Designing a nanobody against the FAD assembly factor SdhE

The target, SdhE, has the sequence: MADETELKRLYWHSRRGMLELDVLLVPFVQEVYPGLDAEDQARFRKLLECEDQDMFGWFMQRGEPEDADLRRMVRMILDRVQPD

The starting nanobody is: EVQLVESGGGLVQTGGSLRLSCTASGSISSFFKLGWYRQVPGTQYELVAGITDDGVIYYEDSVKGRFTISRDNAKNTLYLQMNSLKPEDTGMYYCAGGRFGLSHFSWGQGTQVTVSS

Folding the sequences together gives this model.
């Protein structure tokens, strides 16, 4: 179970000030991250270290990360908000 | 371009208190998040406390219960009240944050805090 201090730290890092990112990252960290296993939690933390421009491209599906961990996490975030 | 300026650092005894202030050259309300980072020479910057525009507050475990972050929009100032200071709190303290629509952080120049034993 993720501890409250860590969740607040990740909330801080999830806030990017860019609507296209915030609408995906903020709900995910609040609603999904606490229930992820340790490996997927580490993958999310790794994604937050990426630059906004890279994440924007991935979430707009204009390319995929080369890193498999990042690719898995981007897919997981997108699957949550896409109808299929 | 918005600049952040820290003040209030100094030398204090173990158990003492300091209040750091950070003023912005523009409106502090343009920041979607603001925080205090610290660095001991030769180490990485550490986020000590942060506050978002919607009021979510983060404290690093080692300062929880001793430090209080607050912002006063009327005075255009971010504060860090530091109580029960320990030698481990010694470092350069920076005010930093993100503004809406910008991908890079704004950083102050830092204010030194030294806690003697």
């Amino acid at each position: 179970m993720a501890d409250e201090t860590e969740l607040k730290r990740l909330y801080w890092h999830s806030r990017r000030g860019m609507l296209e990112l915030d609408v995906l990252l903020v709900p995910f960290v609040q609603e999904v991250y606490p229930g992820l296993d340790a490996e997927d939690q580490a993958r999310f933390r790794k994604l937050l270290e990426c630059e906004d421009q890279d994440m924007f491209g991935w979430f707009m599906q204009r390319g995929e990360p080369e890193d498999a961990d990042l690719r898995r996490m981007v897919r997981m975030i997108l699957d949550r908000v896409q109808p299929d | 371009e918005v600049q952040l300026v820290e003040s209030g650092g100094g030398l204090v005894q173990t158990g003492g208190s300091l209040r750091l202030s950070c003023t912005a050259s523009g409106s502090i309300s343009s920041f979607f998040k603001l925080g205090w980072y610290r660095q001991v020479p030769g180490t990485q910057y550490e986020l000590v406390a942060g506050i978002t525009d919607d009021g979510v507050i983060y404290y690093e475990d080692s300062v929880k219960g001793r430090f209080t972050i607050s912002r006063d929009n009327a005075k255009n100032t971010l504060y860090l009240q530091m109580n029960s200071l320990k030698p481990e709190d010694t470092g350069m303290y920076y005010c930093a944050g993100g503004r809406f629509g910008l991908s890079h952080f704004s950083w102050g120049q830092g204010t030194q805090v030294t806690v003697s034993s």

The site on SdhE comprises helical residues Thr5, Lys8, Arg9, Tyr11, Trp12, His13, Asp52 and Gln53, and loop residues Arg15, Arg16 and Gly17. Every edit is to the nanobody, which is numbered sequentially rather than by an antibody scheme. All structures and binding outcomes here are computed, not measured. Each variant is built on and compared with the best design so far, the incumbent.

The first variant combines D53S, D54G and S103T. In CDR2, Asp53 and Asp54 both form salt bridges with the target's Arg15, and Asp54 hydrogen-bonds to its Tyr11; Ser103, in CDR3, grazes its Asp52. Computed binding goes down sharply, and no reliable placement emerges. Removing both negative charges beside an arginine is a plausible cause.

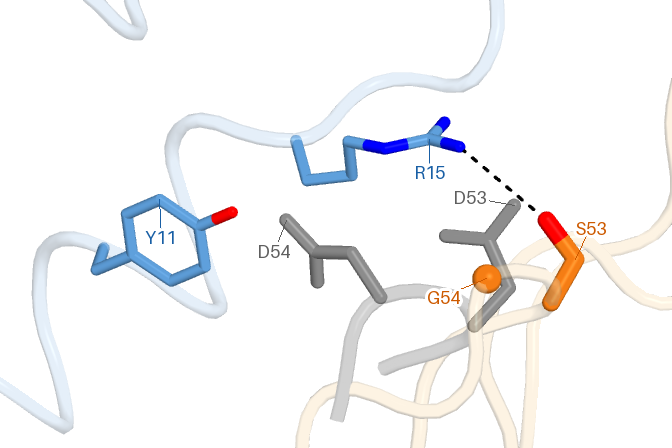
D54G and D53S beside the target's Tyr11 and Arg15, with old side chains gray, new ones orange and target residues blue. Only one of the repeated predictions is pictured each time, with dashes for its possible hydrogen bonds; the text follows the consensus of the predictions, so the two can differ.

K33W replaces a CDR1 lysine that lies against the target's Trp12 and hydrogen-bonds to the backbone of Trp12 and Arg15. The edit is predicted to be very harmful, leaving the complex uncertain. A bulky indole probably cannot reproduce the bonds made by lysine's slender, amine-tipped chain.

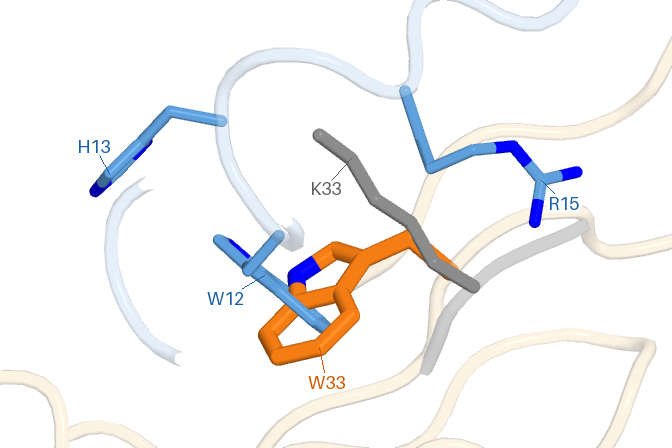
K33W laid onto the earlier pose, with the target's Trp12, His13 and Arg15.

Next come F32W and D54Q. Phe32, in CDR1, covers the target's loop from Arg15 to Gly17, while Asp54 engages its Tyr11 and Arg15. Computed binding falls steeply, with no dependable pose. Either the larger ring or the lost charge could be responsible.

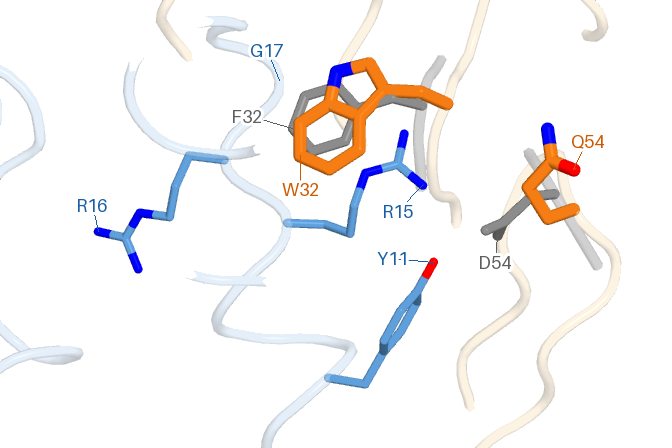
F32W and D54Q with the target's Tyr11, Arg15, Arg16 and Gly17.

K33E, L34I and I51V change the backbone-binding lysine and two residues that skim the target's Trp12. The set is predicted to be very harmful, and the docking is unresolved. The charge reversal is the likeliest culprit, since a carboxylate cannot donate hydrogen bonds to backbone carbonyls.

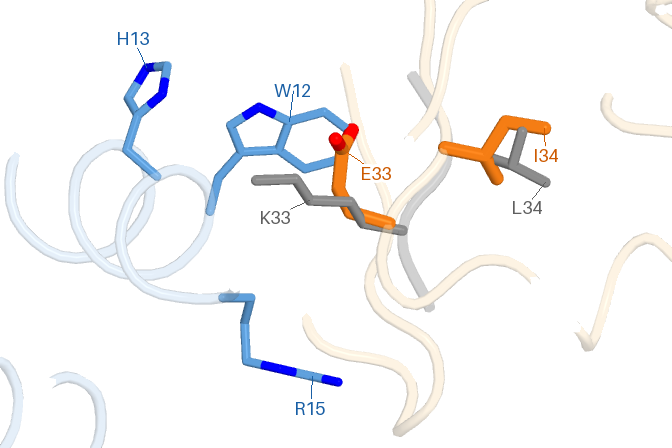
K33E and L34I laid onto the earlier pose, with the target's Trp12, His13 and Arg15.

G35P, D54S and F100Y alter Gly35, just touching the target's Trp12; Asp54, bonded to its Tyr11 and Arg15; and Phe100, brushing its Gly17. Computed binding goes far down, without a trustworthy pose. Proline may distort the nanobody's strand, and serine lacks aspartate's charge.

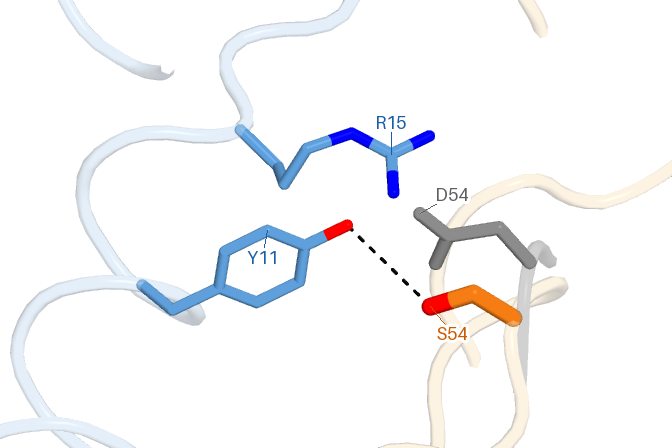
D54S with the target's Tyr11 and Arg15.

F32S and V56I change the ring over the target's loop and a CDR2 valine resting on its Tyr11. Computed binding goes down. Ile56 keeps the tyrosine contact, but Ser32 hardly reaches the loop. Lys33 gains a bond to the target's His13 backbone yet sits near its positively charged Arg16. Lost packing and repulsion may both contribute.

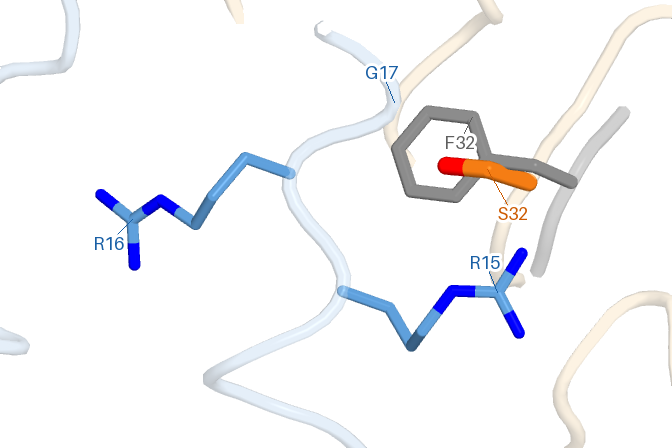
F32S with the target's Arg15, Arg16 and Gly17.

T52V, F100P and F105E come together. Thr52, in CDR2, rests on the target's Tyr11; in CDR3, Phe100 skims its Gly17 and Phe105 lies against its Trp12. The combination is predicted to be helpful, and all three edits enter the incumbent. Val52 touches Tyr11, Trp12 and Arg15, while Pro100 and Glu105 keep their predecessors' contacts. Asp54 trades its salt bridge for packing against Tyr11. Replacing threonine's hydroxyl with a methyl plausibly suits these aromatic neighbors, though that edit is not isolated.

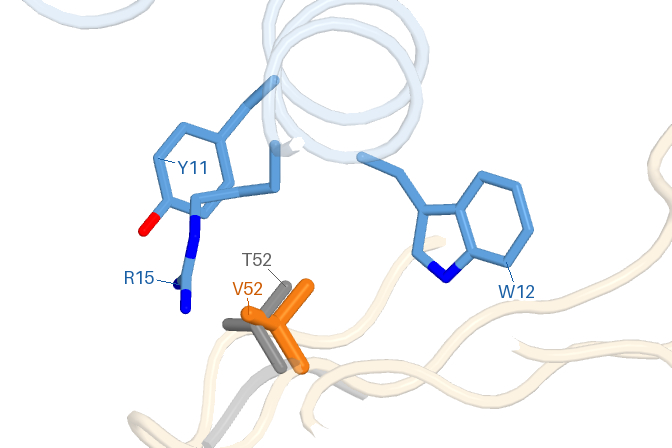
T52V with the target's Tyr11, Trp12 and Arg15.

K33A and G50V replace the backbone-binding lysine and a CDR2 glycine at the edge of the target's Trp12. Computed binding drops heavily, and the model cannot place the nanobody reliably. Alanine cannot supply lysine's bonds, and valine may crowd the tryptophan.

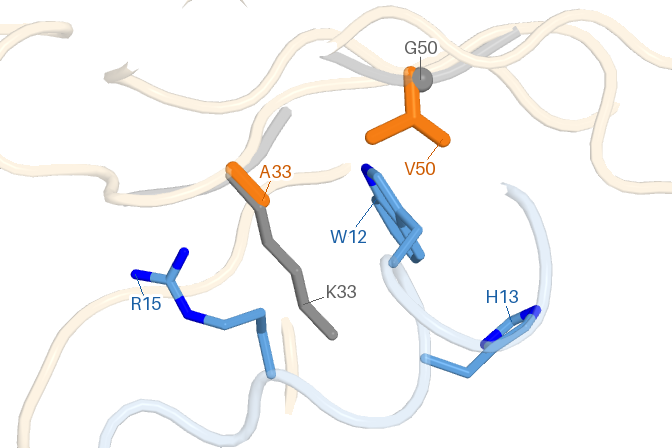
K33A and G50V laid onto the earlier pose, with the target's Trp12, His13 and Arg15.

D53Y alone replaces the aspartate paired with the target's Arg15. It is predicted to be harmful. Tyr53 only grazes the arginine, and Val52 loses its contact there. Asp54 recovers its own salt bridge, but this apparently cannot replace the charge at position 53.

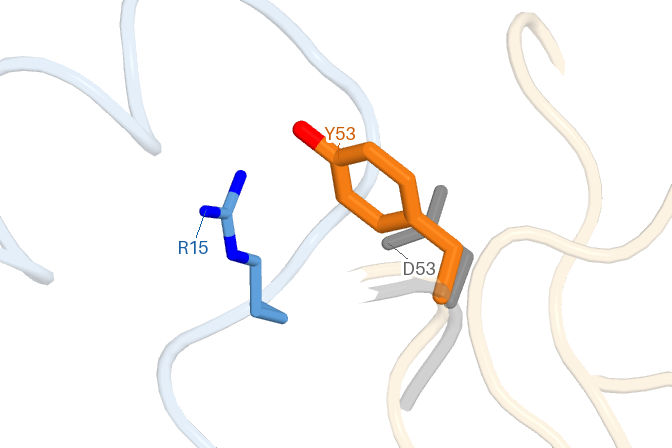
D53Y with the target's Arg15.

L34M, D53Q and D54I alter Leu34, whose backbone now bonds to the target's Trp12, and the aspartates holding its Arg15 and Tyr11. Computed binding goes down greatly. Met34 and Gln53 make only glancing contacts, and Ile54 makes no lasting one. A new bond from framework Tyr37 to Trp12 seems too little to offset the lost polar contacts.

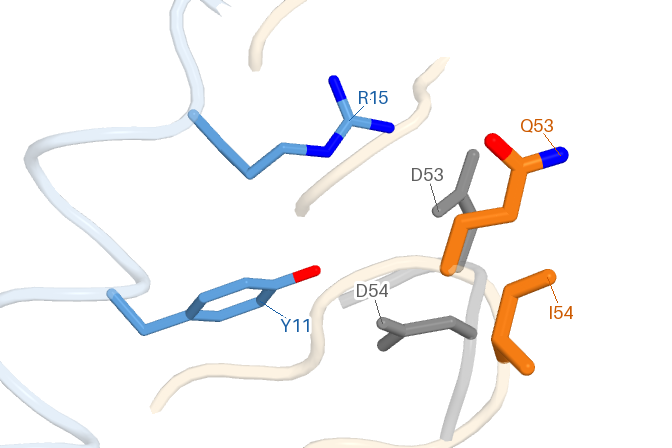
D54I and D53Q with the target's Tyr11 and Arg15.

K33H, D53N and G101S change the lysine on the target's backbone, the aspartate on its Arg15 and a CDR3 glycine near its Gly17. The prediction is strongly harmful. His33 keeps the Arg15 backbone bond but not the Trp12 one, and Asn53 offers only a neutral hydrogen bond. Ser101 brushes the target's Met18 and Asp52, and Leu102 gains a backbone bond to its Gln53. Weaker anchoring probably outweighs such gains.

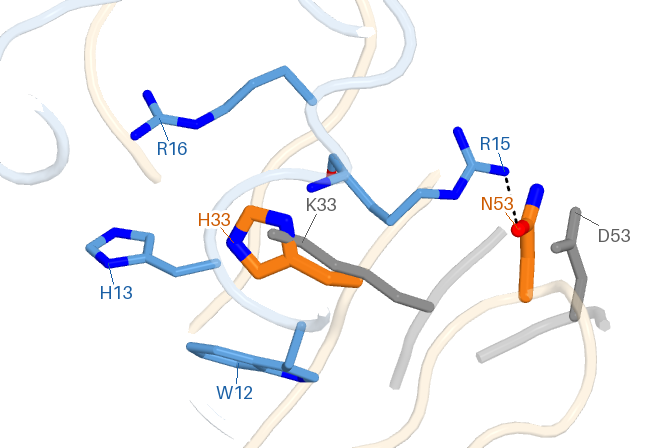
K33H and D53N with the target's Trp12, His13, Arg15 and Arg16.

G35S and A96V enlarge Gly35, beside the target's Trp12, and Ala96, which has no persistent target contact. Computed binding falls a long way. Ser35 presses against Trp12, but Tyr37 loses that ring and Val52 loses Tyr11 and Arg15. Val96 stays clear of the target. Added bulk may shift the tryptophan out of its seat.

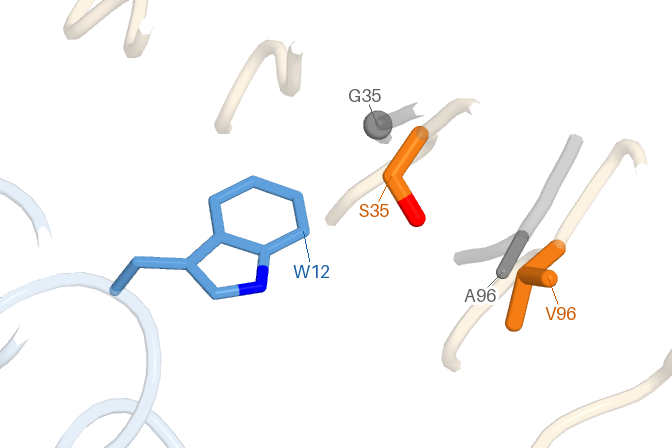
G35S and A96V with the target's Trp12.

E105L replaces the glutamate lying against the target's Trp12. Computed binding goes up, and the edit joins the incumbent. Leu105 keeps that contact, and Ser103 settles against the target's Asp52. A nonpolar side chain probably suits the indole better than a charged one.

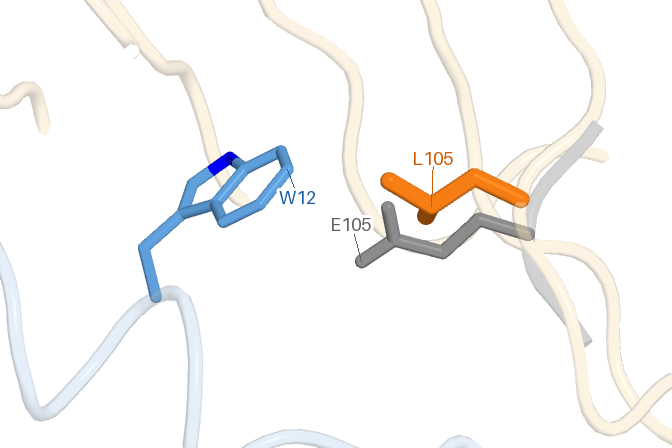
E105L with the target's Trp12.

K33F, D53E and H104F change the backbone-binding lysine, the partner of the target's Arg15 and a CDR3 histidine grazing its Glu51. They are predicted to be very harmful, and no convincing complex results. Glutamate preserves the charge, so suspicion falls mainly on Phe33, whose ring cannot make lysine's bonds.

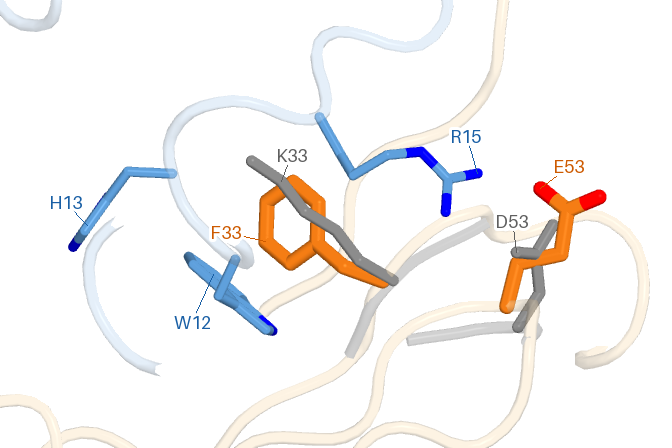
K33F and D53E laid onto the earlier pose, with the target's Trp12, His13 and Arg15.

L102V and H104G shrink CDR3 residues that lightly touch the target's Asp52 and Glu51, respectively. Computed binding goes up, and the incumbent takes both edits. Val102 remains peripheral and Ser103 loses its packing, but the backbones of Gly104 and Gly101 now hydrogen-bond to the target's Asp52 and Gly17. A trimmer, more flexible loop may bring its main chain closer.

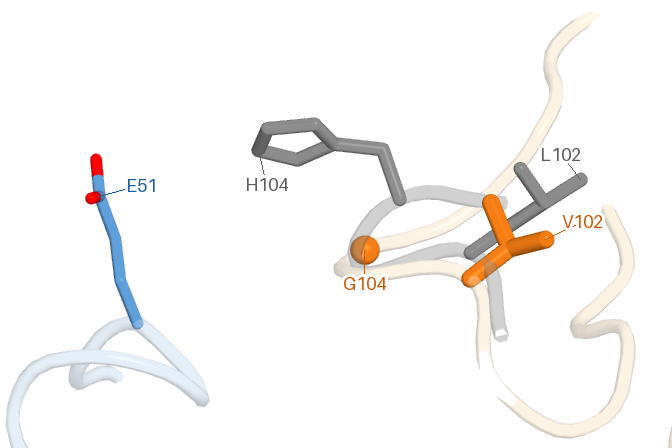
H104G and L102V with the target's Glu51.

G50A and L105M alter a glycine skimming the target's Trp12 and the leucine resting on it. The pair is predicted to be harmful. Both new residues contact the ring, but Leu34 loses its bond to it and Asp54 lets go of the target's Tyr11, while Tyr37 and Asp53 pick up bonds to Trp12 and Tyr11, respectively. The extra methyl at position 50 may nudge the target aside.

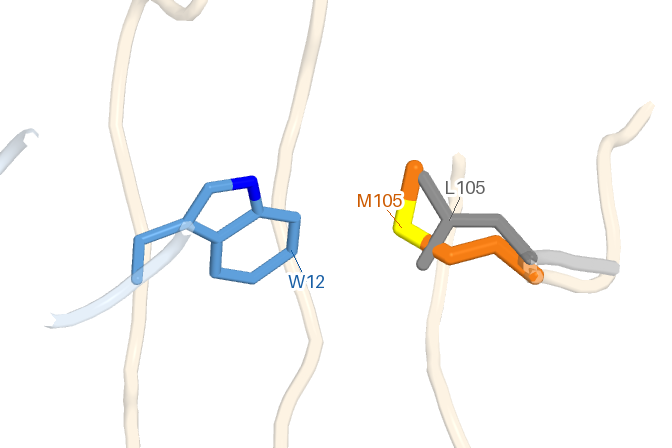
L105M with the target's Trp12.

G50R and Y58N replace that same glycine and a CDR2 tyrosine spanning the target's Thr5, Lys8 and Arg9. Computed binding goes down severely, and the pose is uncertain. Arginine likely needs too much room, while asparagine offers much less surface to the helix.

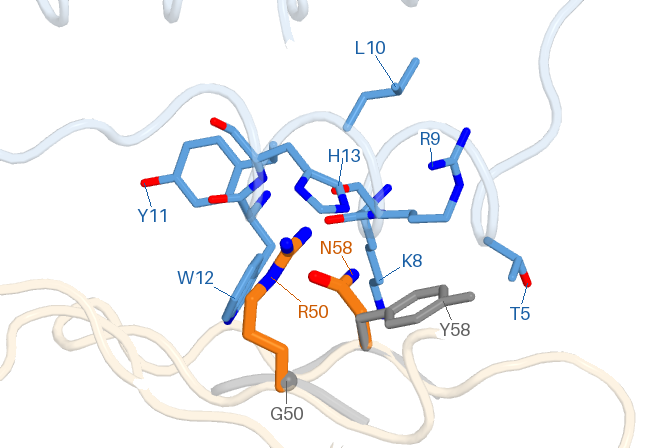
G50R and Y58N laid onto the earlier pose, with the target's Thr5 and Lys8 through His13.

L34F and D54W put aromatics in place of the leucine bonded to the target's Trp12 and the aspartate bonded to its Tyr11. This is predicted to be very harmful. Phe34 keeps the backbone bond, but Trp54 finds no stable contact. Losing the tyrosine interaction may explain the drop, though Phe34 could also strain the nanobody's core.

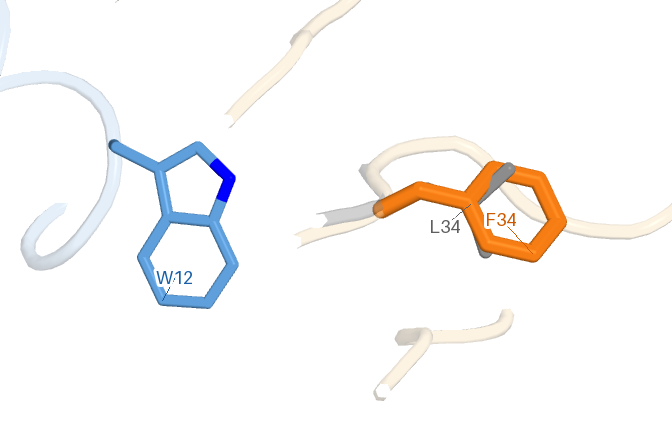
L34F with the target's Trp12.

The best design carries T52V, F100P, L102V, H104G and F105L, the last reached through glutamate. It has a confidently modelled interface and is predicted to bind far better than the start.

Its sequence is: EVQLVESGGGLVQTGGSLRLSCTASGSISSFFKLGWYRQVPGTQYELVAGIVDDGVIYYEDSVKGRFTISRDNAKNTLYLQMNSLKPEDTGMYYCAGGRPGVSGLSWGQGTQVTVSS

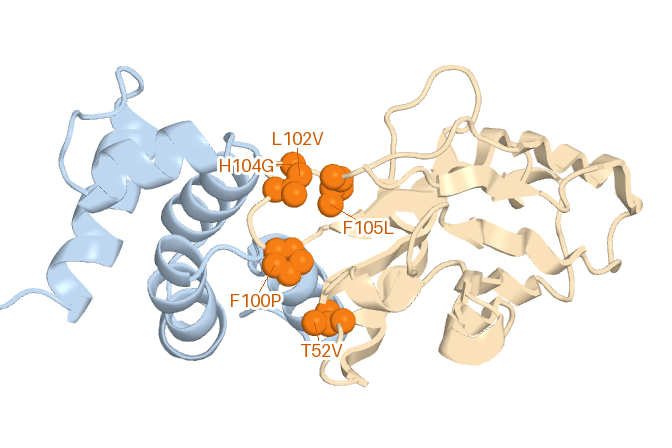
The final complex, with the target pale blue, the nanobody pale orange and side chains that differ from the start as orange spheres.

For this target, the predictions favor a snug, largely nonpolar seat for Trp12, formed by the nanobody's Tyr37, Leu47, Val52 and Leu105, with glycines at 35 and 50 leaving room. They favor lysine at 33 for bonding to the target's backbone, aspartate at 53 for its Arg15, and aspartate at 54 for its Tyr11. Phe32 covers the target's loop, while Val56, Tyr58 and Lys64 follow its helix. Small CDR3 residues appear to permit backbone bonds to the target's Gly17 and Asp52.

The predictions argue against replacing Lys33, neutralizing either CDR2 aspartate, enlarging the glycines beside Trp12 or placing a negative charge at 105. Only the preferences at 33, 53 and 105 are supported by single edits; the rest are inferred from combined edits and modelled contacts.